Nanobody design against a RelE/StbE family addiction module toxin

Target toxin: MDSFDVIISPKALSQLNDYIDYLQYTLLNDQAAYNVWQDALETREQLSKVAGSLKFCAHPQLKKNGYRAIHFMRHRYLMLYRVEGTTAYVDAVYHQLQDYENTFADELKH

Starting nanobody: QVQLQESGGGLVQAGGSLRLSCAASGTIDGDYIYGWYRQAPGKQREWVAGIITEVRIFYADFVKGRFTISRDNAKNTVFLQMNSLKPEDTAVYYCNRWDADMSPDHAPWGKGTQVTVSS

The predicted pose of the binder on its target:
């Protein structure tokens, strides 16, 4: 039985679509883009089961605000999310190699 | 549970067209991925095209420019318009709905619809 509702923010969805656009239209690789989209949905489903058990982000501002990361199952992307009650709010999507904790923490200041 | 049934296959001469249909018994709205696949005798099943909620569409390289995937939510149907058909397009065509709870390798497959392109 799933234990969390998962809500993907417009920002997180826009970031995912930008990554998909890059794969599909810059790298011209529909298969890779299709696979990443499948992984995003699988990762969302896994998050509904494990959202309360994953570690907080290391960055102090992200930890203070309750942010955690879940990595995609087969690709080097991740979702930054927070839990309120029985709902997980996915507020951003990043590539794993980006400086995503500092980047997101700076966005939270504004 | 959504049930999917393929139809629209047939015999056609090279250069011809066919439109395949994938009828769903339930609503096809939502975050599901619908795809078309094909399998020729003695070959592995291969991905042809995918569609997500009407705005995100993907094609295998060998069908780009010739095939168009679409969906009609009012008719609970996903389509594959196949133009400029070649003998190498001869295969049984399957549609499938990918569910996040299941690996694509474990998705249940229907009977498919036969497409035969004569030279």
């Amino acid at each position: 039985m799933d234990s969390f509702d998962v809500i993907i923010s417009p920002k997180a969805l826009s970031q995912l679509n930008d990554y998909i656009d890059y794969l599909q239209y810059t790298l011209l690789n529909d298969q890779a883009a299709y696979n990443v989209w499948q992984d995003a949905l699988e990762t969302r489903e896994q998050l509904s089961k494990v959202a309360g058990s994953l570690k907080f982000c290391a960055h102090p501002q992200l930890k203070k605000n309750g942010y955690r990361a879940i990595h995609f199952m087969r690709h080097r992307y991740l979702m930054l999310y927070r839990v309120e009650g029985t709902t997980a709010y996915v507020d951003a999507v990043y590539h794993q190699l980006q400086d995503y904790e500092n980047t997101f923490a700076d966005e939270l200041k504004h | 549970q959504v049930q999917l049934q393929e139809s629209g296959g047939g015999l056609v001469q090279a250069g011809g067209s066919l439109r395949l249909s994938c009828a769903a018994s339930g609503t096809i709205d939502g975050d599901y991925i619908y795809g078309w696949y094909r399998q020729a005798p003695g070959k592995q099943r291969e991905w042809v095209a995918g569609i997500i909620t009407e705005v995100r569409i993907f094609y295998a390289d060998f069908v780009k420019g010739r095939f168009t995937i679409s969906r009609d939510n009012a008719k609970n149907t996903v389509f594959l318009q196949m133009n400029s058909l070649k003998p190498e397009d001869t295969a049984v065509y399957y549609c499938n709905r990918w569910d996040a709870d299941m690996s694509p390798d474990h998705a249940p497959w229907g009977k498919g619809t036969q497409v035969t392109v004569s030279s």

The site is a mostly helical face of the toxin. The binder's CDR2 and nearby framework lie against target residues from Asn17 to Trp37, while CDR1 and CDR3 face the stretch from target Tyr34 to Glu45. Numbering runs sequentially along each chain, with no antibody scheme. All structures and binding effects are computed, not measured. Each candidate carries swaps in the parent, the best binder so far.

The first candidate changes tyrosine 59 to glycine, tryptophan 98 to glycine and alanine 100 to arginine. Tyr59's backbone hydrogen-bonds to target Asp30, Trp98 rests on target Gln38 and Glu42, and Ala100 grazes target Leu41 and Glu45. It would seem that these swaps leave predicted affinity lower. Gly59 keeps the backbone bond, but Gly98 hardly reaches the target and Arg100 finds no steady partner. Losing the large ring is a likely cost.

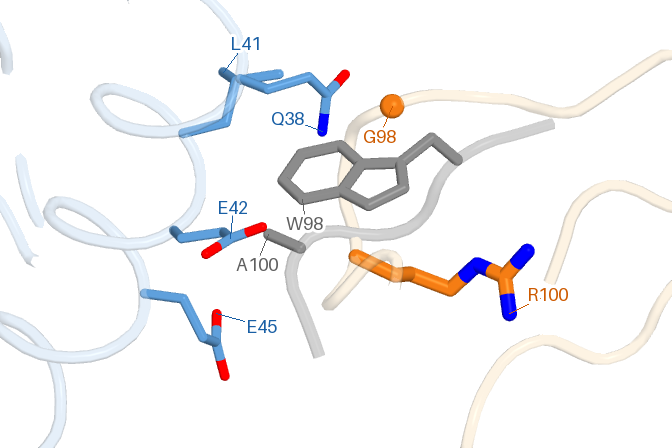
Tryptophan 98 to glycine and alanine 100 to arginine near target Gln38, Leu41, Glu42 and Glu45, with old side chains gray, new ones orange and target residues blue. Here and below, any dashes link polar atoms that lie close in one sampled model; some don't hold up in repeat predictions, and the text doesn't count them.

Next come phenylalanine 58 to leucine and proline 104 to isoleucine. Phe58 lies against target Ile20, Gln24, Asp30, Ala33 and Tyr34; Pro104 has no steady contact. Introducing the pair lowers predicted affinity. The pose shifts, Leu58 misses target Ile20 and Ala33, and Ile104 only brushes target Arg44. Leucine may cover this patch less well than a flat ring.

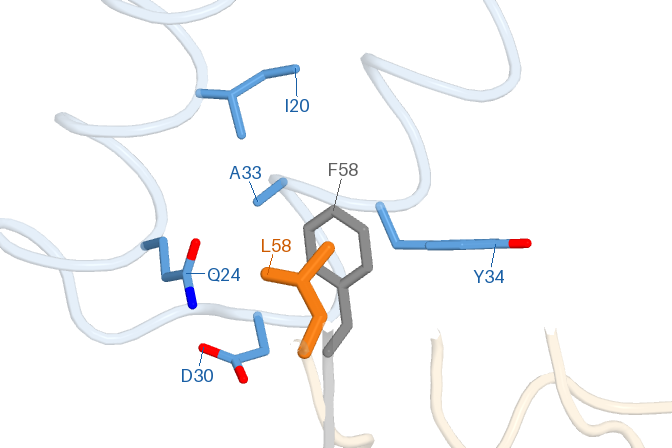
Phenylalanine 58 to leucine among target Ile20, Gln24, Asp30, Ala33 and Tyr34.

This candidate takes glycine 50 to leucine, arginine 56 to leucine and phenylalanine 58 to tryptophan, all in CDR2. Gly50 grazes target Tyr34. Arg56 forms a salt bridge with target Asp21, hydrogen-bonds to Asn17 and Gln24, and leans on Ile20. Annotation // all three swaps // predicted to be a far worse binder. No reliable pose emerges, so lost charge pairing and crowding are only possible explanations.

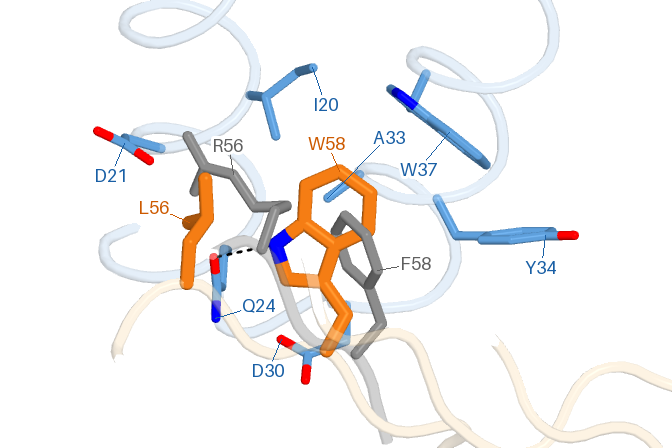
Phenylalanine 58 to tryptophan and arginine 56 to leucine, with target Asp21, Gln24 and Tyr34.

In CDR3, the swaps are alanine 100 to serine and proline 104 to serine, replacing residues with little or no target contact. It would seem that they leave predicted affinity far lower. Ser100 brushes target Leu13, Ser104 brushes target Arg44, and binder Trp98 comes off target Gln38. These contacts hardly explain so large a drop; the loop's shape may have changed.

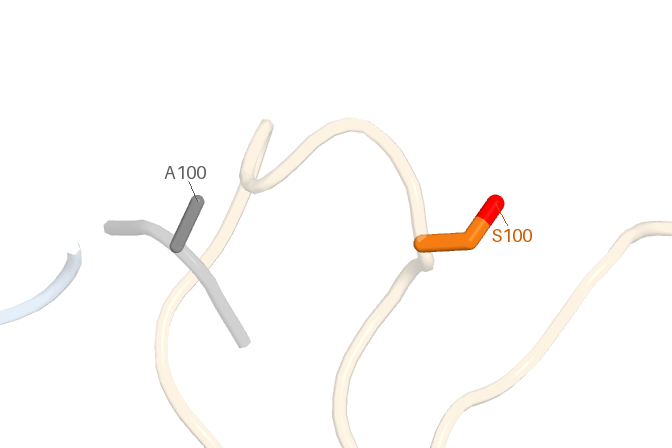
Alanine 100 to serine, with the old binder laid onto the new pose and no target residue close enough to draw.

The next pair is isoleucine 52 to valine and arginine 56 to tyrosine. Ile52 sits against target Trp37, and Arg56 pairs with target Asp21. Introducing both sharply lowers predicted affinity, and the binder cannot be placed with confidence. Tyrosine cannot form the salt bridge, a plausible cause, though the swaps are not separated.

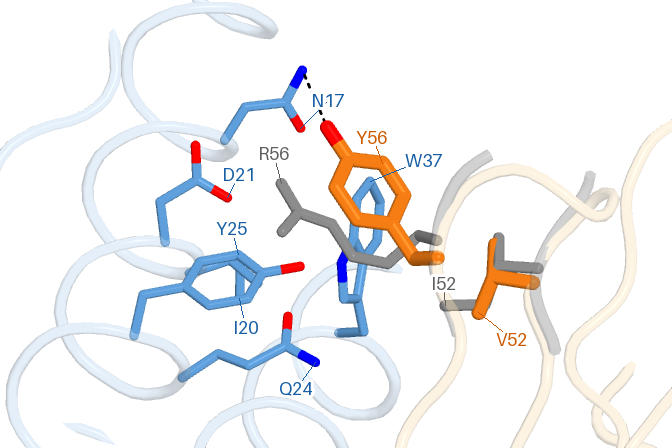
Arginine 56 to tyrosine and isoleucine 52 to valine, with target Asp21, Gln24 and Trp37.

Glycine 35 to tyrosine comes with alanine 100 to phenylalanine. Gly35 only skims target Tyr34, and Ala100 target Leu41 and Glu45. Annotation // both swaps // predicted to be about neutral. The parent stays. Tyr35 lies against target Tyr34 and hydrogen-bonds to Gln38, while Phe100 reaches target Leu13 and Trp37. Binder Ile33, Trp47 and Phe58 each lose some packing, which may cancel the gains.

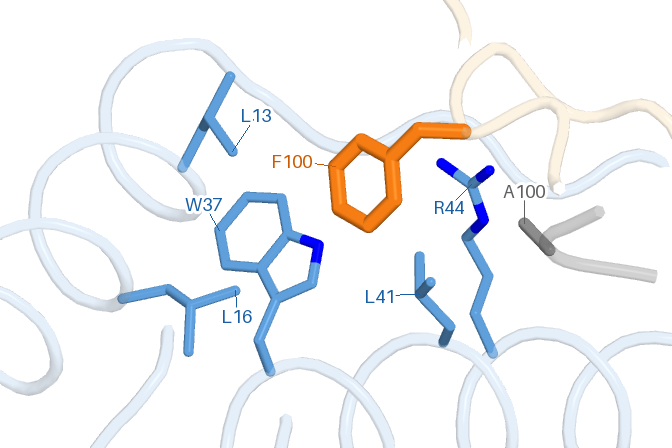
Alanine 100 to phenylalanine near target Leu13, Trp37 and Leu41, with the old binder laid onto the new pose.

Now come tyrosine 59 to arginine, where the backbone bonds to target Asp30, and tryptophan 98 to serine, where the ring covers target Gln38 and Glu42. It would seem that modelled affinity ends up lower. The backbone bond survives, but the pose shifts: Ser98 hydrogen-bonds to target Trp37, and binder Ile33 leaves target Tyr34 and Leu41. A large side chain at 98 may help seat the binder.

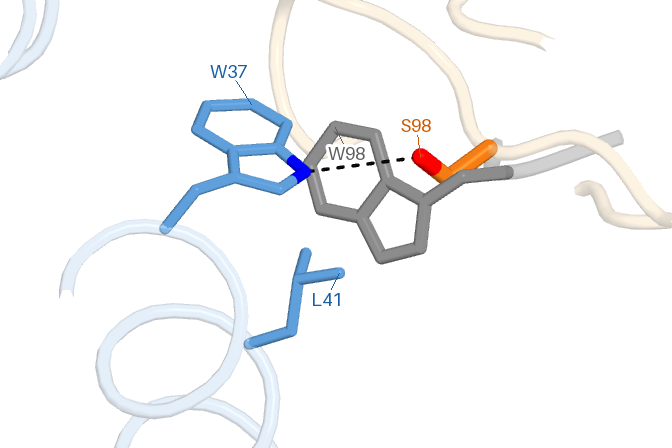
Tryptophan 98 to serine near target Trp37 and Leu41, with the old binder laid onto the new pose.

This candidate changes isoleucine 33 to valine, isoleucine 57 to leucine and phenylalanine 58 to histidine. Ile33 nestles among target Tyr34, Trp37, Gln38 and Leu41; Ile57's backbone bonds to target Gln24, which Phe58 also touches. Introducing the set greatly lowers predicted affinity, with no dependable pose. A shorter residue at 33 and a more polar ring at 58 could both weaken hydrophobic packing.

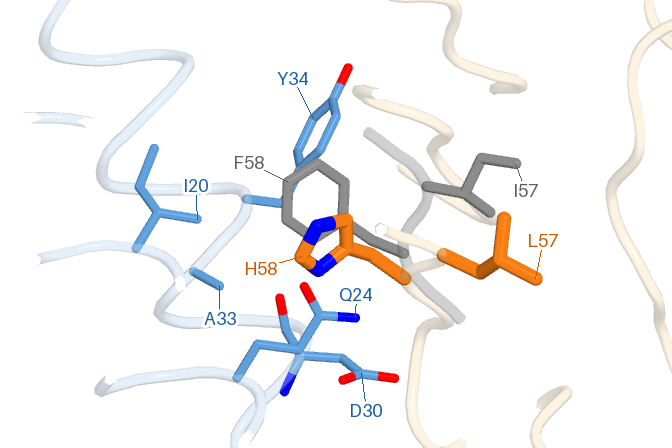
Phenylalanine 58 to histidine and isoleucine 57 to leucine, with target Gln24, Asp30 and Tyr34.

Next are isoleucine 33 to leucine, tryptophan 98 to tyrosine and alanine 100 to leucine. The old residues line the target helix from Tyr34 to Glu45, Ala100 only lightly. Annotation // all three swaps // predicted to be a better binder. This becomes the parent. Leu33 keeps isoleucine's partners. Tyr98 covers target Gln38, Leu41 and Glu42 and hydrogen-bonds to Glu42, while Leu100 settles against target Leu41. Binder Asp101 gains a backbone bond to target Arg44, though Phe58 lets go of target Ile20. Burying Leu41 while offering Glu42 a polar partner probably helps, but no single swap can be credited.

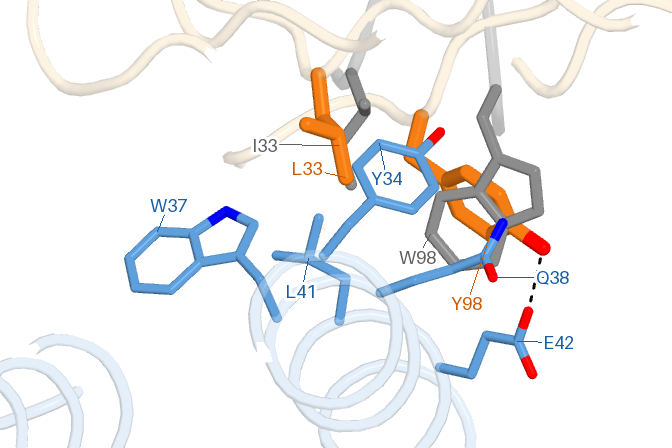
Isoleucine 33 to leucine and tryptophan 98 to tyrosine beside target Tyr34, Trp37, Gln38, Leu41 and Glu42.

On the new parent go glycine 35 to phenylalanine and arginine 56 to asparagine. Gly35 grazes target Tyr34, and Arg56 still pairs with target Asp21. It would seem that the swaps leave predicted affinity far lower. No trustworthy pose results. Since a ring at 35 was tolerated earlier, the short, uncharged asparagine is the likelier cause.

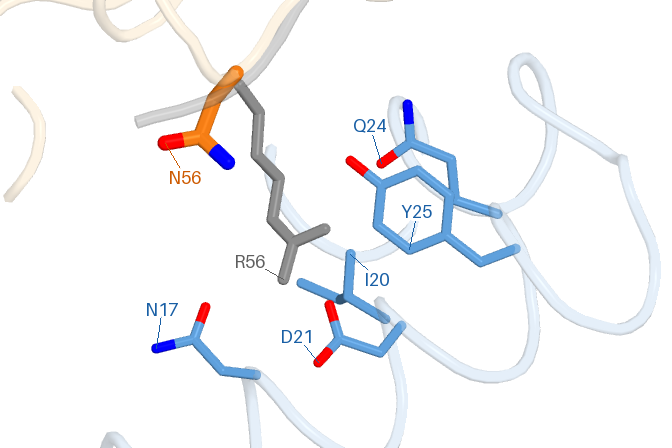
Arginine 56 to asparagine near target Asn17, Asp21 and Gln24, with the variant laid onto the parent's pose.

Isoleucine 52 to glutamine accompanies phenylalanine 58 to histidine. Ile52 touches target Trp37, and Phe58 covers target Gln24, Asp30, Ala33 and Tyr34. Introducing them sharply lowers computed affinity and leaves the pose unresolved. Both put polar groups where nonpolar side chains were packed, which is probably costly.

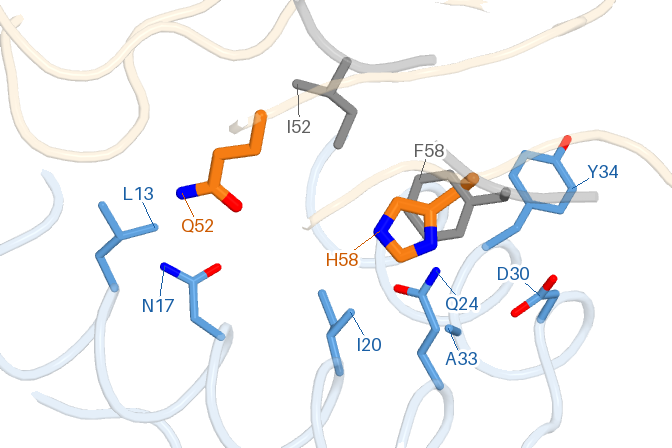
Phenylalanine 58 to histidine and isoleucine 52 to glutamine, with target Gln24, Asp30, Ala33 and Tyr34.

The following candidate takes leucine 33 to glutamate and isoleucine 57 to phenylalanine. Leu33 contacts target Tyr34, Trp37, Gln38 and Leu41, and Ile57's backbone holds target Gln24. Annotation // both swaps // predicted to be a far worse binder. Phe57 keeps the backbone bond, but Glu33 retains only target Trp37, and binder Tyr37 and Tyr98 lose hydrogen bonds. A charge in this largely hydrophobic patch is the likely problem.

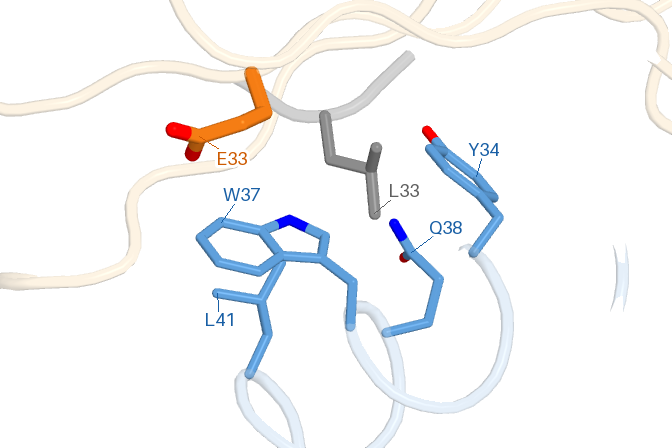
Leucine 33 to glutamate among target Tyr34, Trp37, Gln38 and Leu41.

Here the swaps are tyrosine 34 to glycine, arginine 56 to phenylalanine and tyrosine 98 to alanine. Binder Tyr34 grazes the target's own Tyr34, while Arg56 and Tyr98 engage target Asp21 and Glu42 respectively. It would seem that predicted affinity falls a long way. Gly34's backbone bonds to target Tyr34 and Phe56 lies on target Trp37, but Ala98 has no steady contact. The new contacts apparently cannot replace the lost salt bridge and ring.

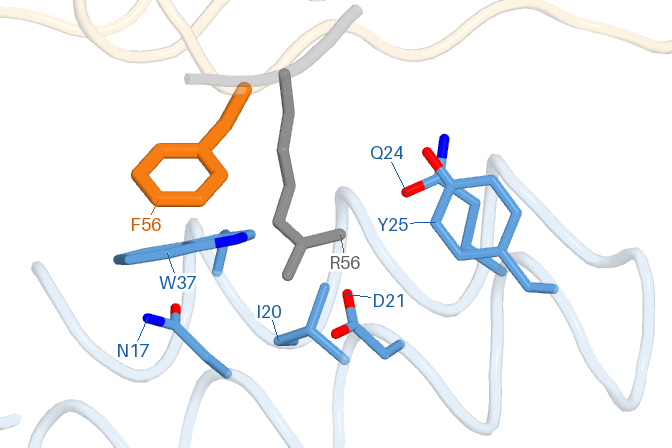
Arginine 56 to phenylalanine near target Asp21, Gln24 and Trp37.

In CDR1 come leucine 33 to alanine, tyrosine 34 to phenylalanine and glycine 35 to histidine. Leu33 fills the patch around target Trp37, and the others skim target Tyr34. Introducing them lowers predicted affinity. In a shifted pose, His35 meets target Tyr34 and Trp37, Ala33 and Phe34 make no steady contact, and binder Ile52 leaves target Trp37. Alanine is probably too small to stand in for leucine.

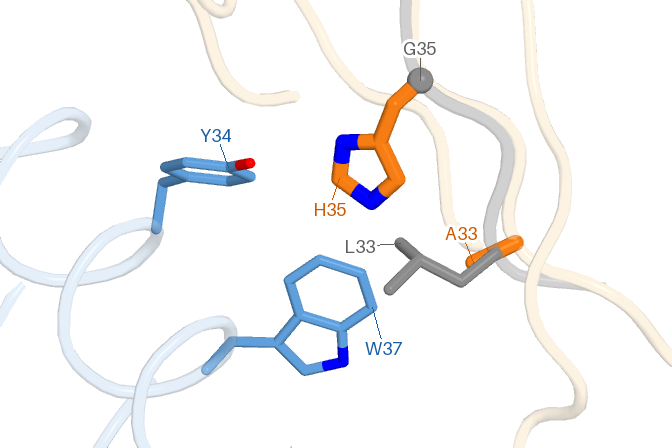
Leucine 33 to alanine and glycine 35 to histidine near target Tyr34 and Trp37, with the old binder laid onto the new pose.

Tyrosine 34 to valine joins glycine 50 to phenylalanine and arginine 56 to methionine. The first two positions lightly touch target Tyr34; Arg56 pairs with target Asp21. Annotation // all three swaps // expected to bind far worse. The pose is uncertain. Methionine offers length without charge, and a ring at 50 may crowd the interface.

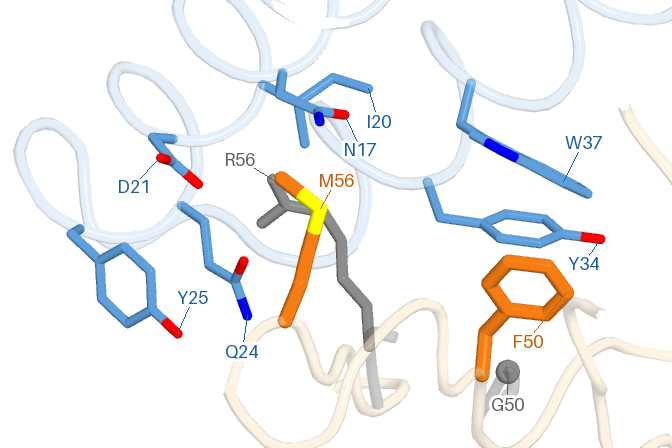
Arginine 56 to methionine and glycine 50 to phenylalanine, with target Asp21, Gln24, Tyr34 and Trp37.

Another candidate changes arginine 56 to asparagine and phenylalanine 58 to lysine, residues that meet the target around Asp21, Gln24 and Asp30. It would seem that this leaves modelled affinity far lower. No convincing pose is found. Lysine at 58 apparently makes up for neither the ring nor the charge removed from 56.

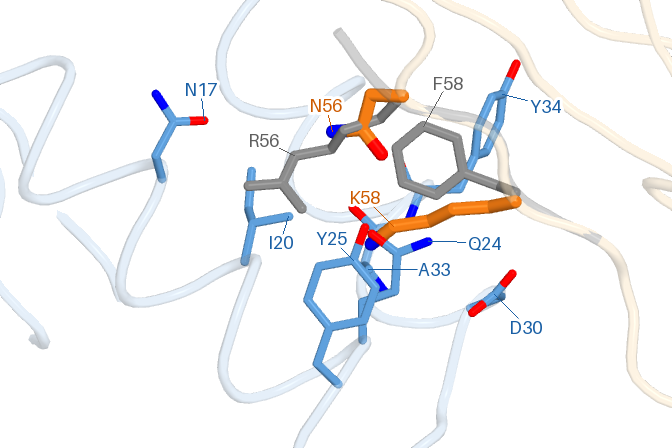
Phenylalanine 58 to lysine and arginine 56 to asparagine near target Gln24, Asp30 and Tyr34, with the variant laid onto the parent's pose.

Next are threonine 53 to serine and isoleucine 57 to threonine. Thr53 has no steady contact, and Ile57's backbone bonds to target Gln24. Introducing the pair raises predicted affinity, and this becomes the parent. Contacts at both positions are unchanged, so they do not explain the gain. Elsewhere, binder Arg56 trades packing against target Ile20 for Tyr25, binder Tyr98 adds a hydrogen bond to target Gln38, and binder Asp101 loses its bond to target Arg44. The effect may be indirect, through CDR2's shape.

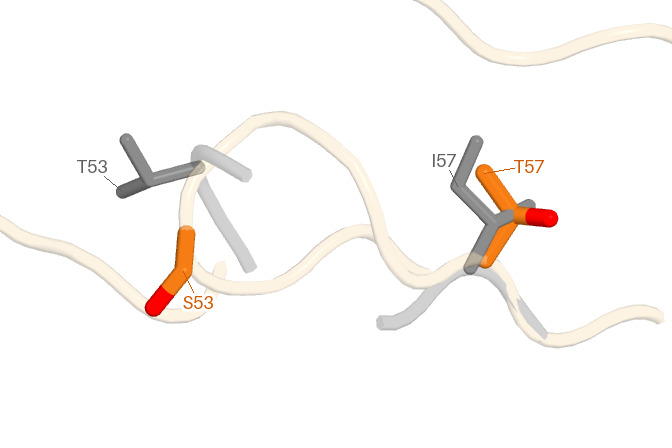
Isoleucine 57 to threonine and threonine 53 to serine, with no target residue close enough to draw.

Arginine 56 to asparagine now comes with aspartate 101 to proline. In this parent, Arg56 pairs with target Asp21 and hydrogen-bonds to Gln24 and Tyr25; Asp101 grazes target Arg44. Annotation // both swaps // predicted to be a far worse binder. Asn56 has no steady partner. Pro101 rests on target Glu45, but binder Asp99 and Leu100 lose their backbone bonds to target Arg44. Both loops probably contribute to the drop.

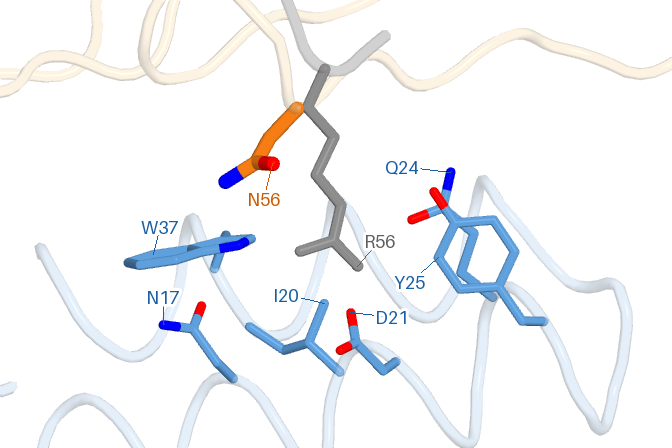
Arginine 56 to asparagine near target Asp21, Gln24 and Tyr25.

Isoleucine 52 to valine is paired with tyrosine 98 to glutamate. Ile52 touches target Trp37; Tyr98 covers target Leu41 and hydrogen-bonds to Gln38 and Glu42. It would seem that the swaps leave predicted affinity lower. Val52 still reaches target Trp37. Glu98 keeps a bond to target Gln38, but gives up the ring's packing and sits close to target Glu42, where the like charges probably repel.

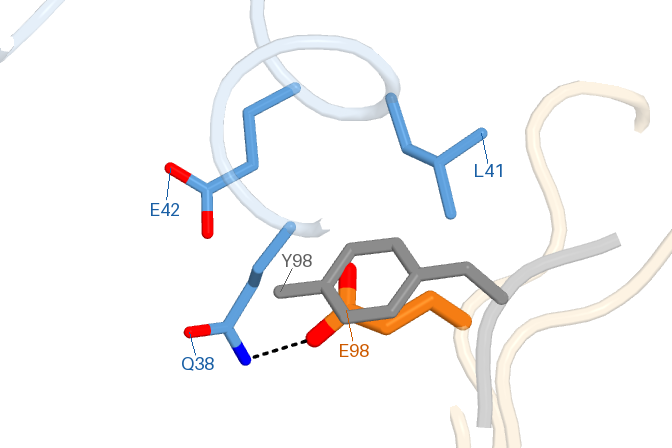
Tyrosine 98 to glutamate beside target Gln38, Leu41 and Glu42.

The best design carries isoleucine 33 to leucine, threonine 53 to serine, isoleucine 57 to threonine, tryptophan 98 to tyrosine and alanine 100 to leucine. It is predicted to bind far better than the start, with a confidently modelled interface.

Final nanobody: QVQLQESGGGLVQAGGSLRLSCAASGTIDGDYLYGWYRQAPGKQREWVAGIISEVRTFYADFVKGRFTISRDNAKNTVFLQMNSLKPEDTAVYYCNRYDLDMSPDHAPWGKGTQVTVSS

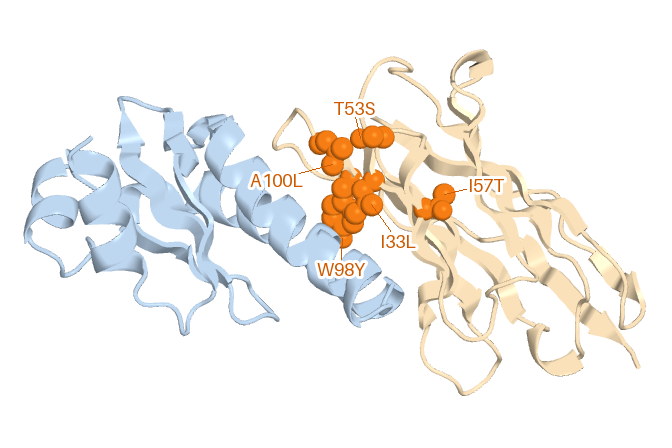
The final complex, with the target pale blue, the binder pale orange and side chains that differ from the start as orange spheres.

In the binder's CDR2, the predictions favor arginine at 56, paired with target Asp21, and phenylalanine at 58, spread over target Gln24, Asp30, Ala33, Tyr34 and Trp37. Every candidate replacing either fares worse, though always alongside other swaps. Binder positions 57 and 59 hold target Gln24 and Asp30 through the backbone, and an aliphatic residue at 52 meets target Trp37. Framework Tyr37 and Trp47, never varied, both contact target Tyr34.

Around target Leu41, the predictions favor leucines at binder 33 and 100, with tyrosine at 98 to pack and hydrogen-bond against target Gln38 and Glu42. The CDR3 backbone at 99, 100 and 102 engages target Arg44. The predictions argue against small or acidic residues at 33 and 98 and polar ones at 58, and, less certainly, against bulk at 50 and proline at 101.